Q: How can a small helical binder grip a site where hydrophobic side chains lie among charged ones? The target is the bacterial UPF0102 protein A2Z77_06675, and the starting design is a 64-residue minibinder.

Target: MNRQEVGKLGEKLAQKFLKKRGYRIRETGFRCRHGEIDIIAQKKDCLVFVEVRTKSNLNFGTPEESITQAKKEKLIASALTYTTTHQDLPSLWRIDVVAIELDDKGKTKRIELIENAVEQVSRSDC

Starting binder: QENEIFKKLLELLKKLAKTKDYKEFMESDDGKEFQKLFKELLKLGPVKLIVAIYRLYKAIERAQ

Here is the predicted structure of the unmutated complex.
């Protein structure tokens, strides 16, 4: 599988994984001038912005490796853009990471949810 | 450097929040430093500016 196919599969797997855990998917592929958000979901009274990181055996490194500071800032700016341009949102929000490792056949080896992966933006009971 | 600007701006914003005469504050040494630091903040790119303003807002909210 090429990089685009791995990314598309990862996002599909993340949505299924999140739905099983009580997340309701609100939007996918949100784009603004500051960056992108892979998945925007809600769990109870918390708005959750999700970054999906997918690795296959054809890609080196692990999906849970640290997100760069520049990427964290783009995620924050994009989340703030969403919250200020949409109505009827929960007042609390956070950023989660879904880390997915695939084998060379595209089968899931591991899915991990890292809640509140960008801690500087929200302190909440989410 | 960005953390230094953040700390100084937060301190000055707390003083501004306690001020009843905003013109007097802006003409003071604190007001002049606030304007200088805010100008430096505006030189950041839009992503860093948005994040900095958000952090300032959250820090003030927590102090209340």
């Amino acid at each position: 599988m090429n990089r685009q196919e791995v990314g598309k599969l990862g996002e599909k797997l993340a949505q299924k994984f999140l739905k099983k855990r009580g997340y309701r998917i609100r939007e996918t592929g949100f784009r603004c001038r500051h960056g992108e958000i892979d998945i925007i979901a809600q769990k109870k009274d918390c708005l959750v912005f999700v970054e999906v990181r997918t690795k296959s055996n054809l890609n080196f490194g692990t999906p849970e490796e640290s997100i760069t500071q520049a990427k964290k800032e783009k995620l924050i700016a994009s989340a703030l853009t969403y919250t200020t341009t949409h109505q009827d949102l929960p007042s609390l929000w956070r950023i989660d990471v879904v880390a997915i490792e695939l084998d060379d056949k595209g089968k899931t080896k591991r899915i991990e949810l890292i809640e509140n992966a960008v801690e500087q933006v929200s302190r909440s009971d989410c | 450097q960005e953390n230094e600007i953040f700390k100084k701006l937060l301190e000055l914003l707390k003083k501004l929040a306690k001020t009843k005469d905003y013109k007097e504050f802006m003409e003071s040494d604190d007001g002049k430093e606030f304007q200088k630091l805010f100008k430096e903040l505006l030189k950041l790119g839009p992503v860093k500016l948005i994040v900095a303003i958000y952090r300032l807002y959250k820090a003030i909210e927590r102090a209340q």

A: It has to cover the greasy surface while accommodating the charges. Initially, binder helix 4 presents Val47, Ile50, Val51 and Tyr54, and its Lys48 forms a salt bridge with target Glu73. Every structure here, like every gain, loss or lack of change, is a computational estimate rather than a measurement.

Q: The first trial is K58Q, in helix 4, where Lys58 has no lasting target contact. What happens?

A: Predicted binding is reduced, and the binder cannot be placed reliably. The contacts don't explain why losing this charge matters.

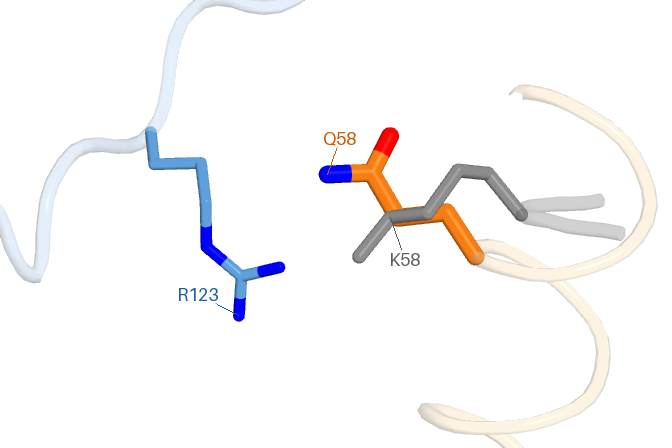
K58Q beside target Arg123, with the old side chain gray, the new one orange and target residues blue. Dashes in these pictures mark polar contacts in a single prediction; the text counts only contacts that most of the models share.

Q: What about V51I+Y54F+R62K? In helix 4, Val51 rests on target Glu73 and Ile76, Tyr54 on Leu80 and Trp93, and Arg62 grazes Arg123.

A: It ranks lower, with no dependable binding arrangement. Extra bulk at 51 or the missing hydroxyl at 54 could be responsible, but the edits aren't separated.

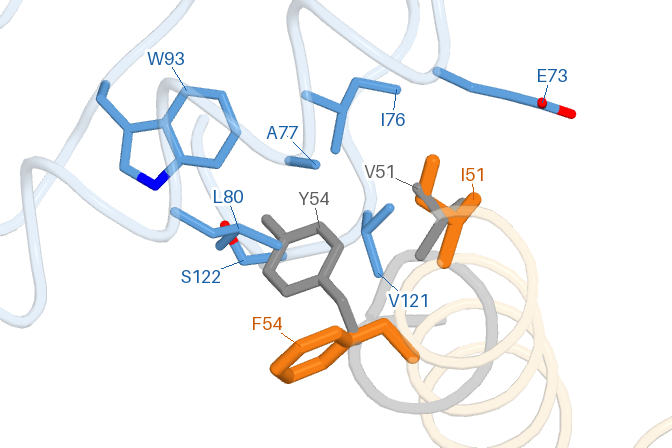
V51I and Y54F with target Glu73, Ile76, Leu80 and Trp93.

Q: Binder Val47, early in helix 4, lies against target His34, Glu73 and Lys74. How does V47P fare?

A: Predicted binding is reduced, and the new contacts are uncertain. Proline's rigid ring may not reproduce valine's fit.

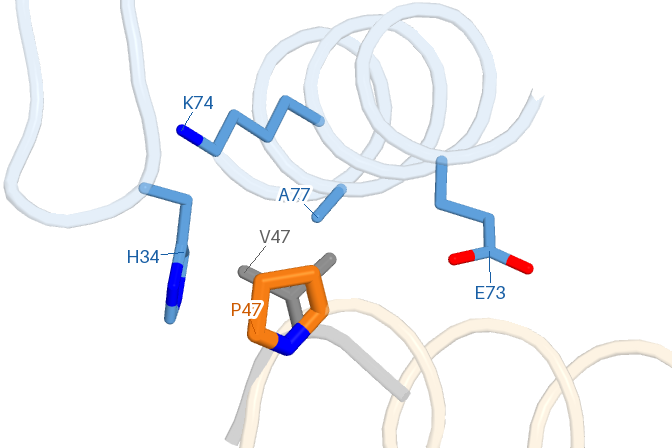
V47P with target His34, Glu73 and Lys74.

Q: And Y54V, replacing the ring that meets target Leu80 and Trp93?

A: That ranks lower, without a settled position on the target. Valine is probably too short to span those two hydrophobic side chains.

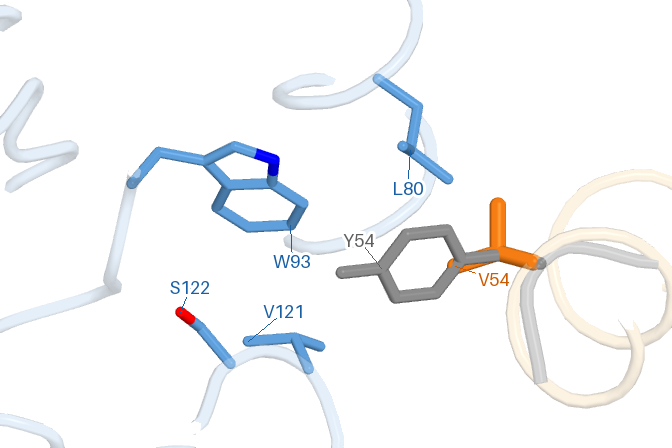
Y54V overlaid on the earlier pose, with target Leu80 and Trp93.

Q: V47R puts a positive charge where valine touches target Glu73, His34 and Lys74. What follows?

A: Predicted binding is reduced, and no trustworthy complex emerges. Arginine could pair with glutamate, but it may be too long here, or repelled by target Lys74.

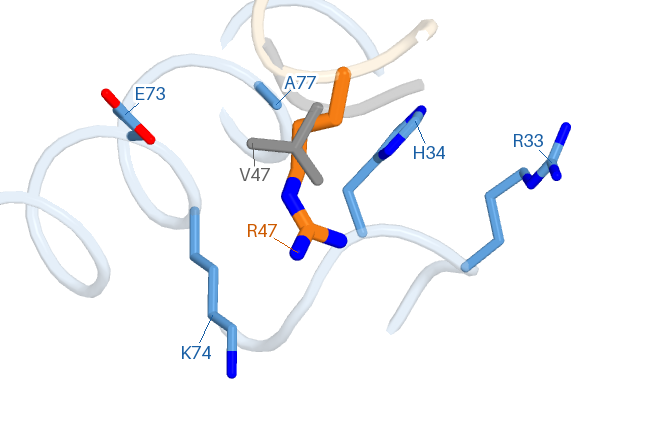
V47R with target Arg33, His34, Glu73 and Lys74.

Q: What does V51M do to the valine site against target Glu73 and Ile76?

A: The design ranks lower, and its placement is unclear. Methionine is also hydrophobic, so valine's compact shape seems to matter.

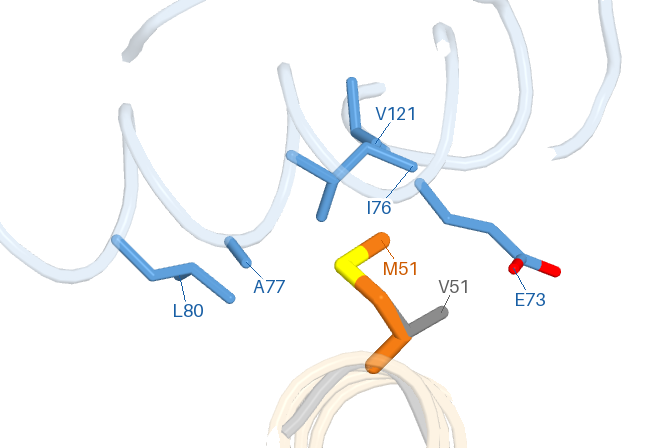
V51M overlaid on the earlier pose, with target Glu73 and Ile76.

Q: Take I50L+V51N+R62H. Ile50 meets target His34 and Ala77, Val51 meets Glu73 and Ile76, and Arg62 brushes Arg123.

A: Predicted binding is reduced, with no reliable contacts to inspect. Polar asparagine may suit target Ile76 poorly, though either other edit could contribute.

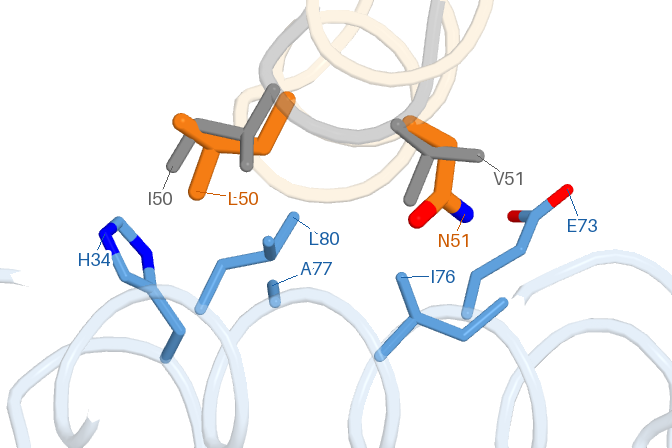
I50L and V51N overlaid on the earlier pose, with target His34, Ile76 and Ala77.

Q: How about L16F+V47P+Y54H? Leu16, in helix 1, has no regular target partner, Val47 adjoins target His34, Glu73 and Lys74, and Tyr54 covers Leu80 and Trp93.

A: It ranks lower, and the binding geometry is unresolved. V47P is unfavorable alone and might suffice to explain this.

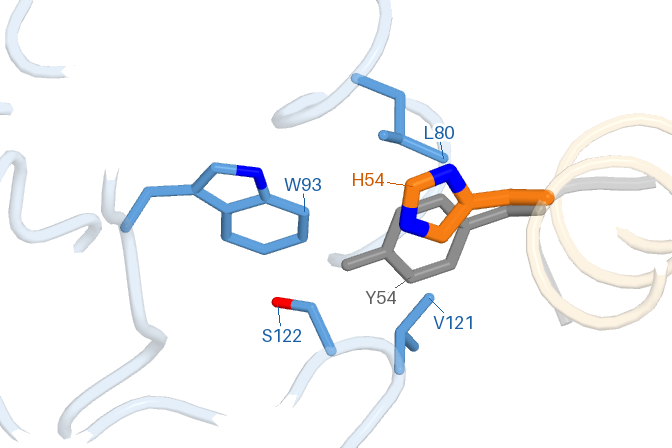
Y54H with target Leu80 and Trp93.

Q: V47M+K48R+I50T changes the salt bridge to target Glu73 and two residues leaning on target His34. The result?

A: Predicted binding is reduced, and whether the bridge survives is unknown because the pose is uncertain. Arginine keeps the charge, so altered shape or threonine's polarity may be at fault.

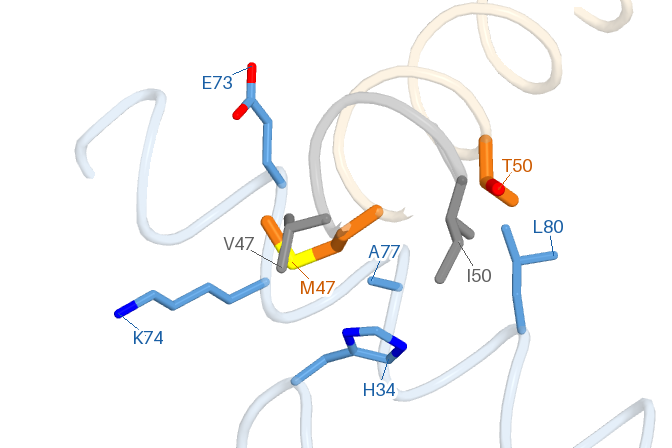
V47M and I50T with target His34, Glu73 and Ala77.

Q: And P46H+K48H+I50D? Loop residue Pro46 skims target His34, Lys48 pairs with Glu73, and Ile50 touches His34 and Ala77.

A: This ranks lower, lacking a convincing pose. Mostly neutral histidine would probably weaken the salt bridge, and aspartate is costly to bury, but neither is tested alone.

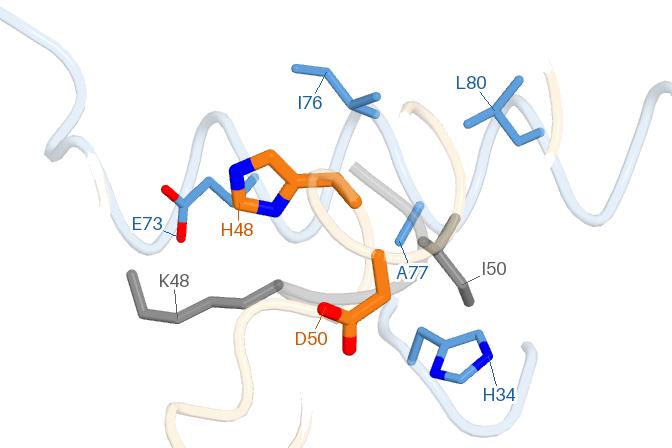
K48H and I50D overlaid on the earlier pose, with target His34, Glu73 and Ala77.

Q: What of P46Q+V47W+Y54I, changing two neighbors of target His34 and the ring on target Leu80 and Trp93?

A: Predicted binding is reduced, with the binder's position in doubt. Tryptophan may crowd valine's space while isoleucine underfills tyrosine's.

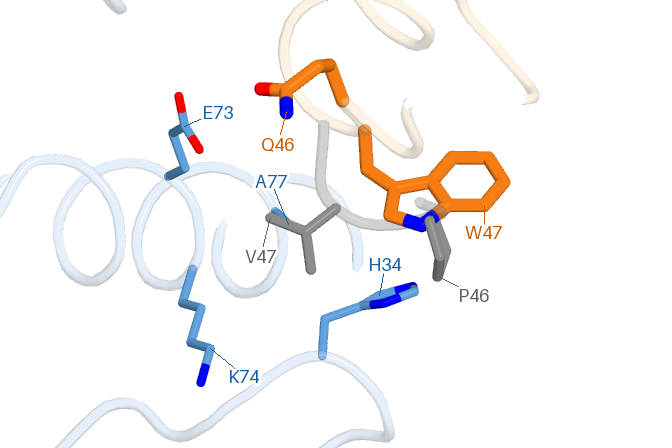
P46Q and V47W overlaid on the earlier pose, with target His34, Glu73 and Lys74.

Q: V47D+K48H+I50F replaces the aliphatic pair at target His34 and the lysine bridging to target Glu73. How does it rank?

A: Lower, and no clear interface forms in the prediction. Aspartate might repel target Glu73 just as the compensating lysine disappears, and phenylalanine adds bulk.

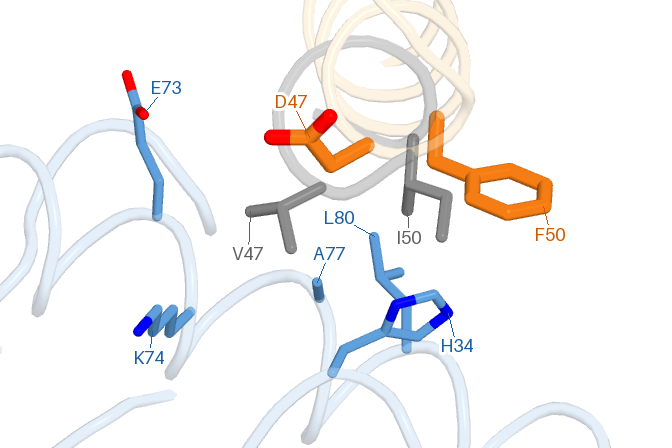
V47D and I50F overlaid on the earlier pose, with target His34, Glu73 and Ala77.

Q: Consider K36R+V47P+Y54H. Lys36, in helix 3, holds no persistent contact, while Val47 sits by target His34, Glu73 and Lys74, and Tyr54 by Leu80 and Trp93.

A: Predicted binding is reduced, and the complex is poorly defined. Proline is again a suspect, as is the smaller, more polar ring at 54. The starting design remains the running best.

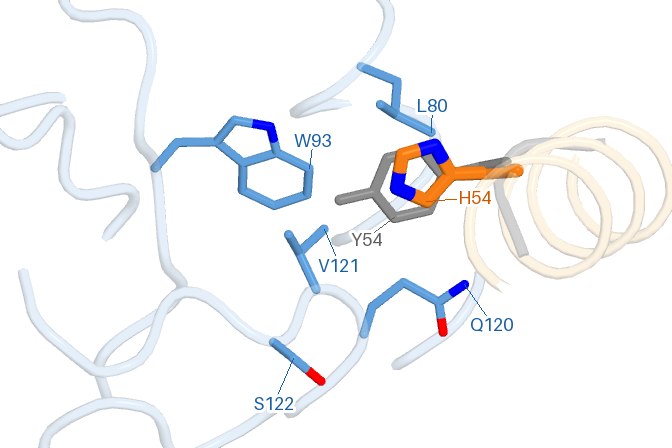
Y54H with target Leu80, Trp93 and Val121.

Q: What about R62A, trimming the arginine that grazes target Arg123?

A: Predicted binding is improved, and this becomes the running best. Ala62 makes no stable target contact. The edit plausibly relieves repulsion between positive charges, and alanine suits a helix. The earlier lysine and histidine here came with other edits, so they don't test that idea.

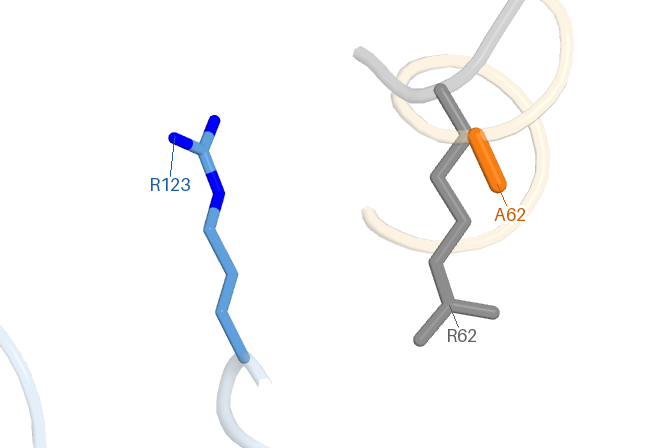
R62A with target Arg123.

Q: With R62A carried forward, what does K43E do? Lys43, in helix 3, has no consistent target partner.

A: It ranks lower and cannot be positioned with confidence. Charge reversal may matter, but no known contact accounts for the loss.

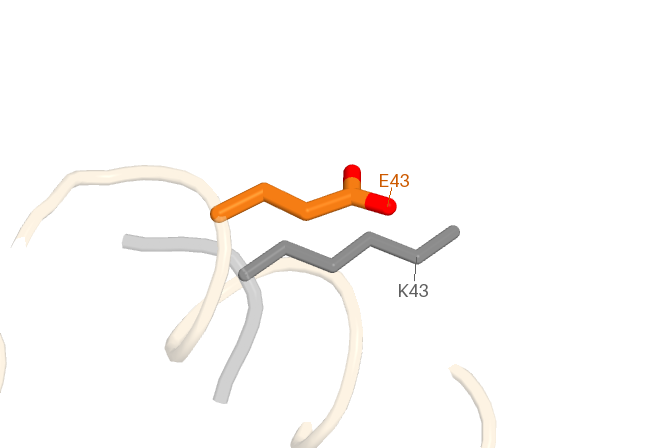
K43E, with no target residue close enough to draw.

Q: And V47P on this background, where valine still meets target His34, Glu73 and Lys74?

A: Predicted binding is again reduced, with an indefinite pose. The preference for valine over proline apparently persists without binder Arg62.

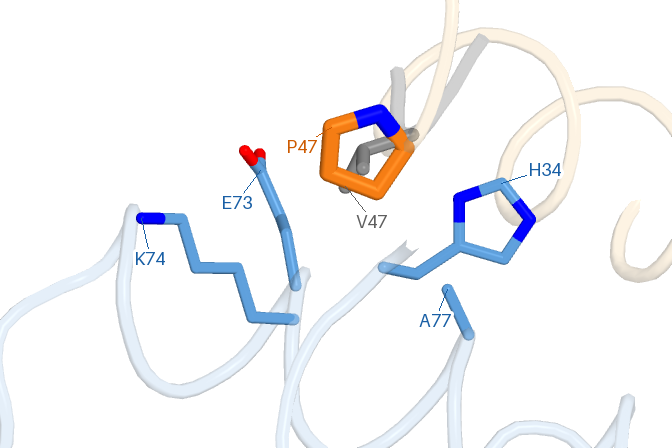
V47P with target His34, Glu73, Lys74 and Ala77.

Q: Binder Lys58 now lightly touches target Val121. How does K58Q fare here?

A: It ranks far lower, and its contacts can't be trusted. So faint a touch hardly explains the drop, which may reflect longer-range effects of the charge.

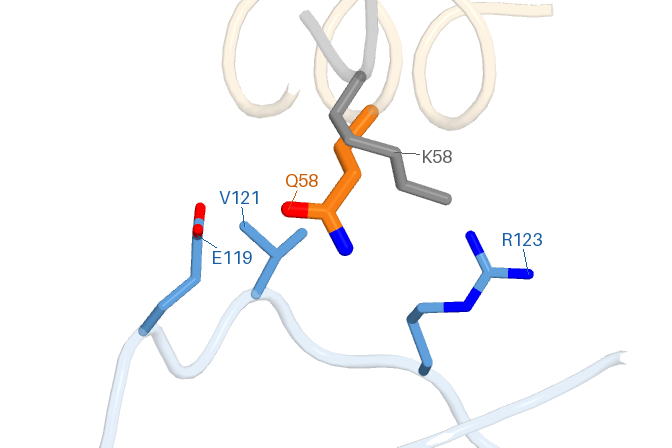
K58Q with target Glu119, Val121 and Arg123.

Q: What about K36R+L41Y+E61A? Lys36 and Leu41 are in helix 3, Glu61 is in helix 4, and none keeps contact with the target.

A: Predicted binding is greatly improved, and all three join the running best. The new side chains make no lasting target contacts either, yet helix 3 engages. Binder Phe38 meets target Leu80, binder Lys39 meets Thr84, and binder Leu42 forms a backbone hydrogen bond to Arg33. Meanwhile, binder Ile50 leaves target His34 and Ala77. The edits may act indirectly, through helix packing or a more positive net charge, and none can be credited alone.

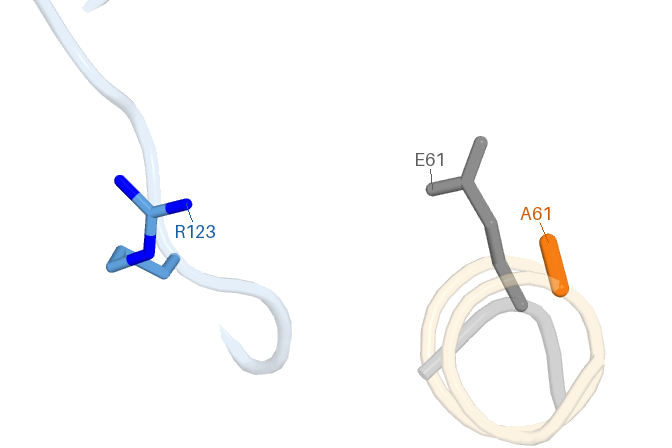
E61A with target Arg123.

Q: And F38W+L42R+K58R? Phe38 rests on target Leu80 and Lys58 brushes Val121. Leu42 lies against target Leu80 and Thr84, with backbone hydrogen bonds to Arg33 and His34.

A: Predicted binding is sharply reduced, so the running best stands. Binder Trp38 and Arg42 hold no steady contacts, and binder Lys43 and Gly45 lose their backbone hydrogen bonds to target Arg33. Helix 4 gains contacts: Arg58 settles against target Val121, Ile50 returns to His34, and Arg55 forms salt bridges with Glu73 and Glu119. These apparently cannot replace the grip of helix 3, which added bulk or charge near target Leu80 probably disrupts.

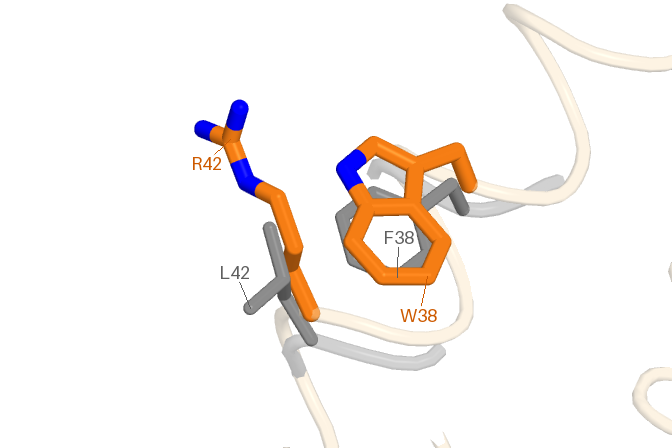
F38W and L42R, with the old binder overlaid on the new pose and no target residue close enough to draw.

Q: Which design is best overall?

A: The one carrying K36R+L41Y+E61A+R62A, which ranks far higher than the start and has a confidently predicted interface.

Its sequence: QENEIFKKLLELLKKLAKTKDYKEFMESDDGKEFQRLFKEYLKLGPVKLIVAIYRLYKAIAAAQ

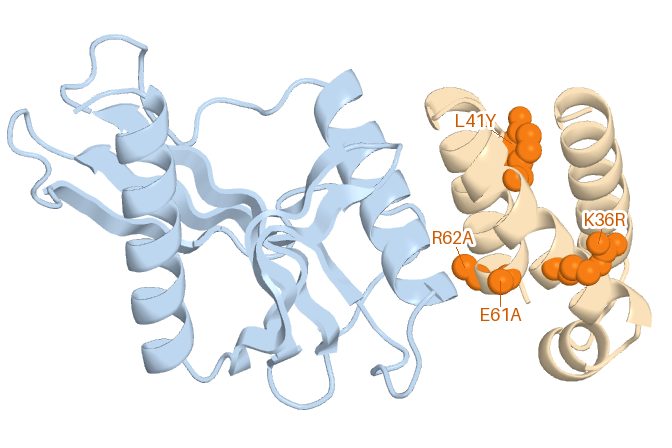
The whole final complex, with the target pale blue, the binder pale orange and the side chains changed from the start as orange spheres.

Q: What does this target want from a binder?

A: The predictions favor a hydrophobic face spread over two helices. On helix 4, they favor compact valines at 47 and 51, against the target surface around His34, Glu73 and Ile76, and a large aromatic Tyr54 across target Ile76, Leu80 and Trp93. Binder Lys48 supplies a positive partner for target Glu73, though it is never edited alone, and binder Arg55 rests on target Val121.

On helix 3, they favor hydrophobic Phe38 and Leu42 at target Leu80, with Lys39 against target Thr84. Backbone hydrogen bonds tie binder Leu42, Lys43 and the loop's Gly45 to target Arg33. Outside the direct contacts, they favor alanine at binder position 62, and Arg36, Tyr41 and Ala61 as a group.

They disfavor proline or arginine at binder position 47, methionine at 51, valine at 54, glutamate at 43 and glutamine at 58. Less certainly, since those edits come in combinations, they also disfavor adding bulk or charge at 38 and 42.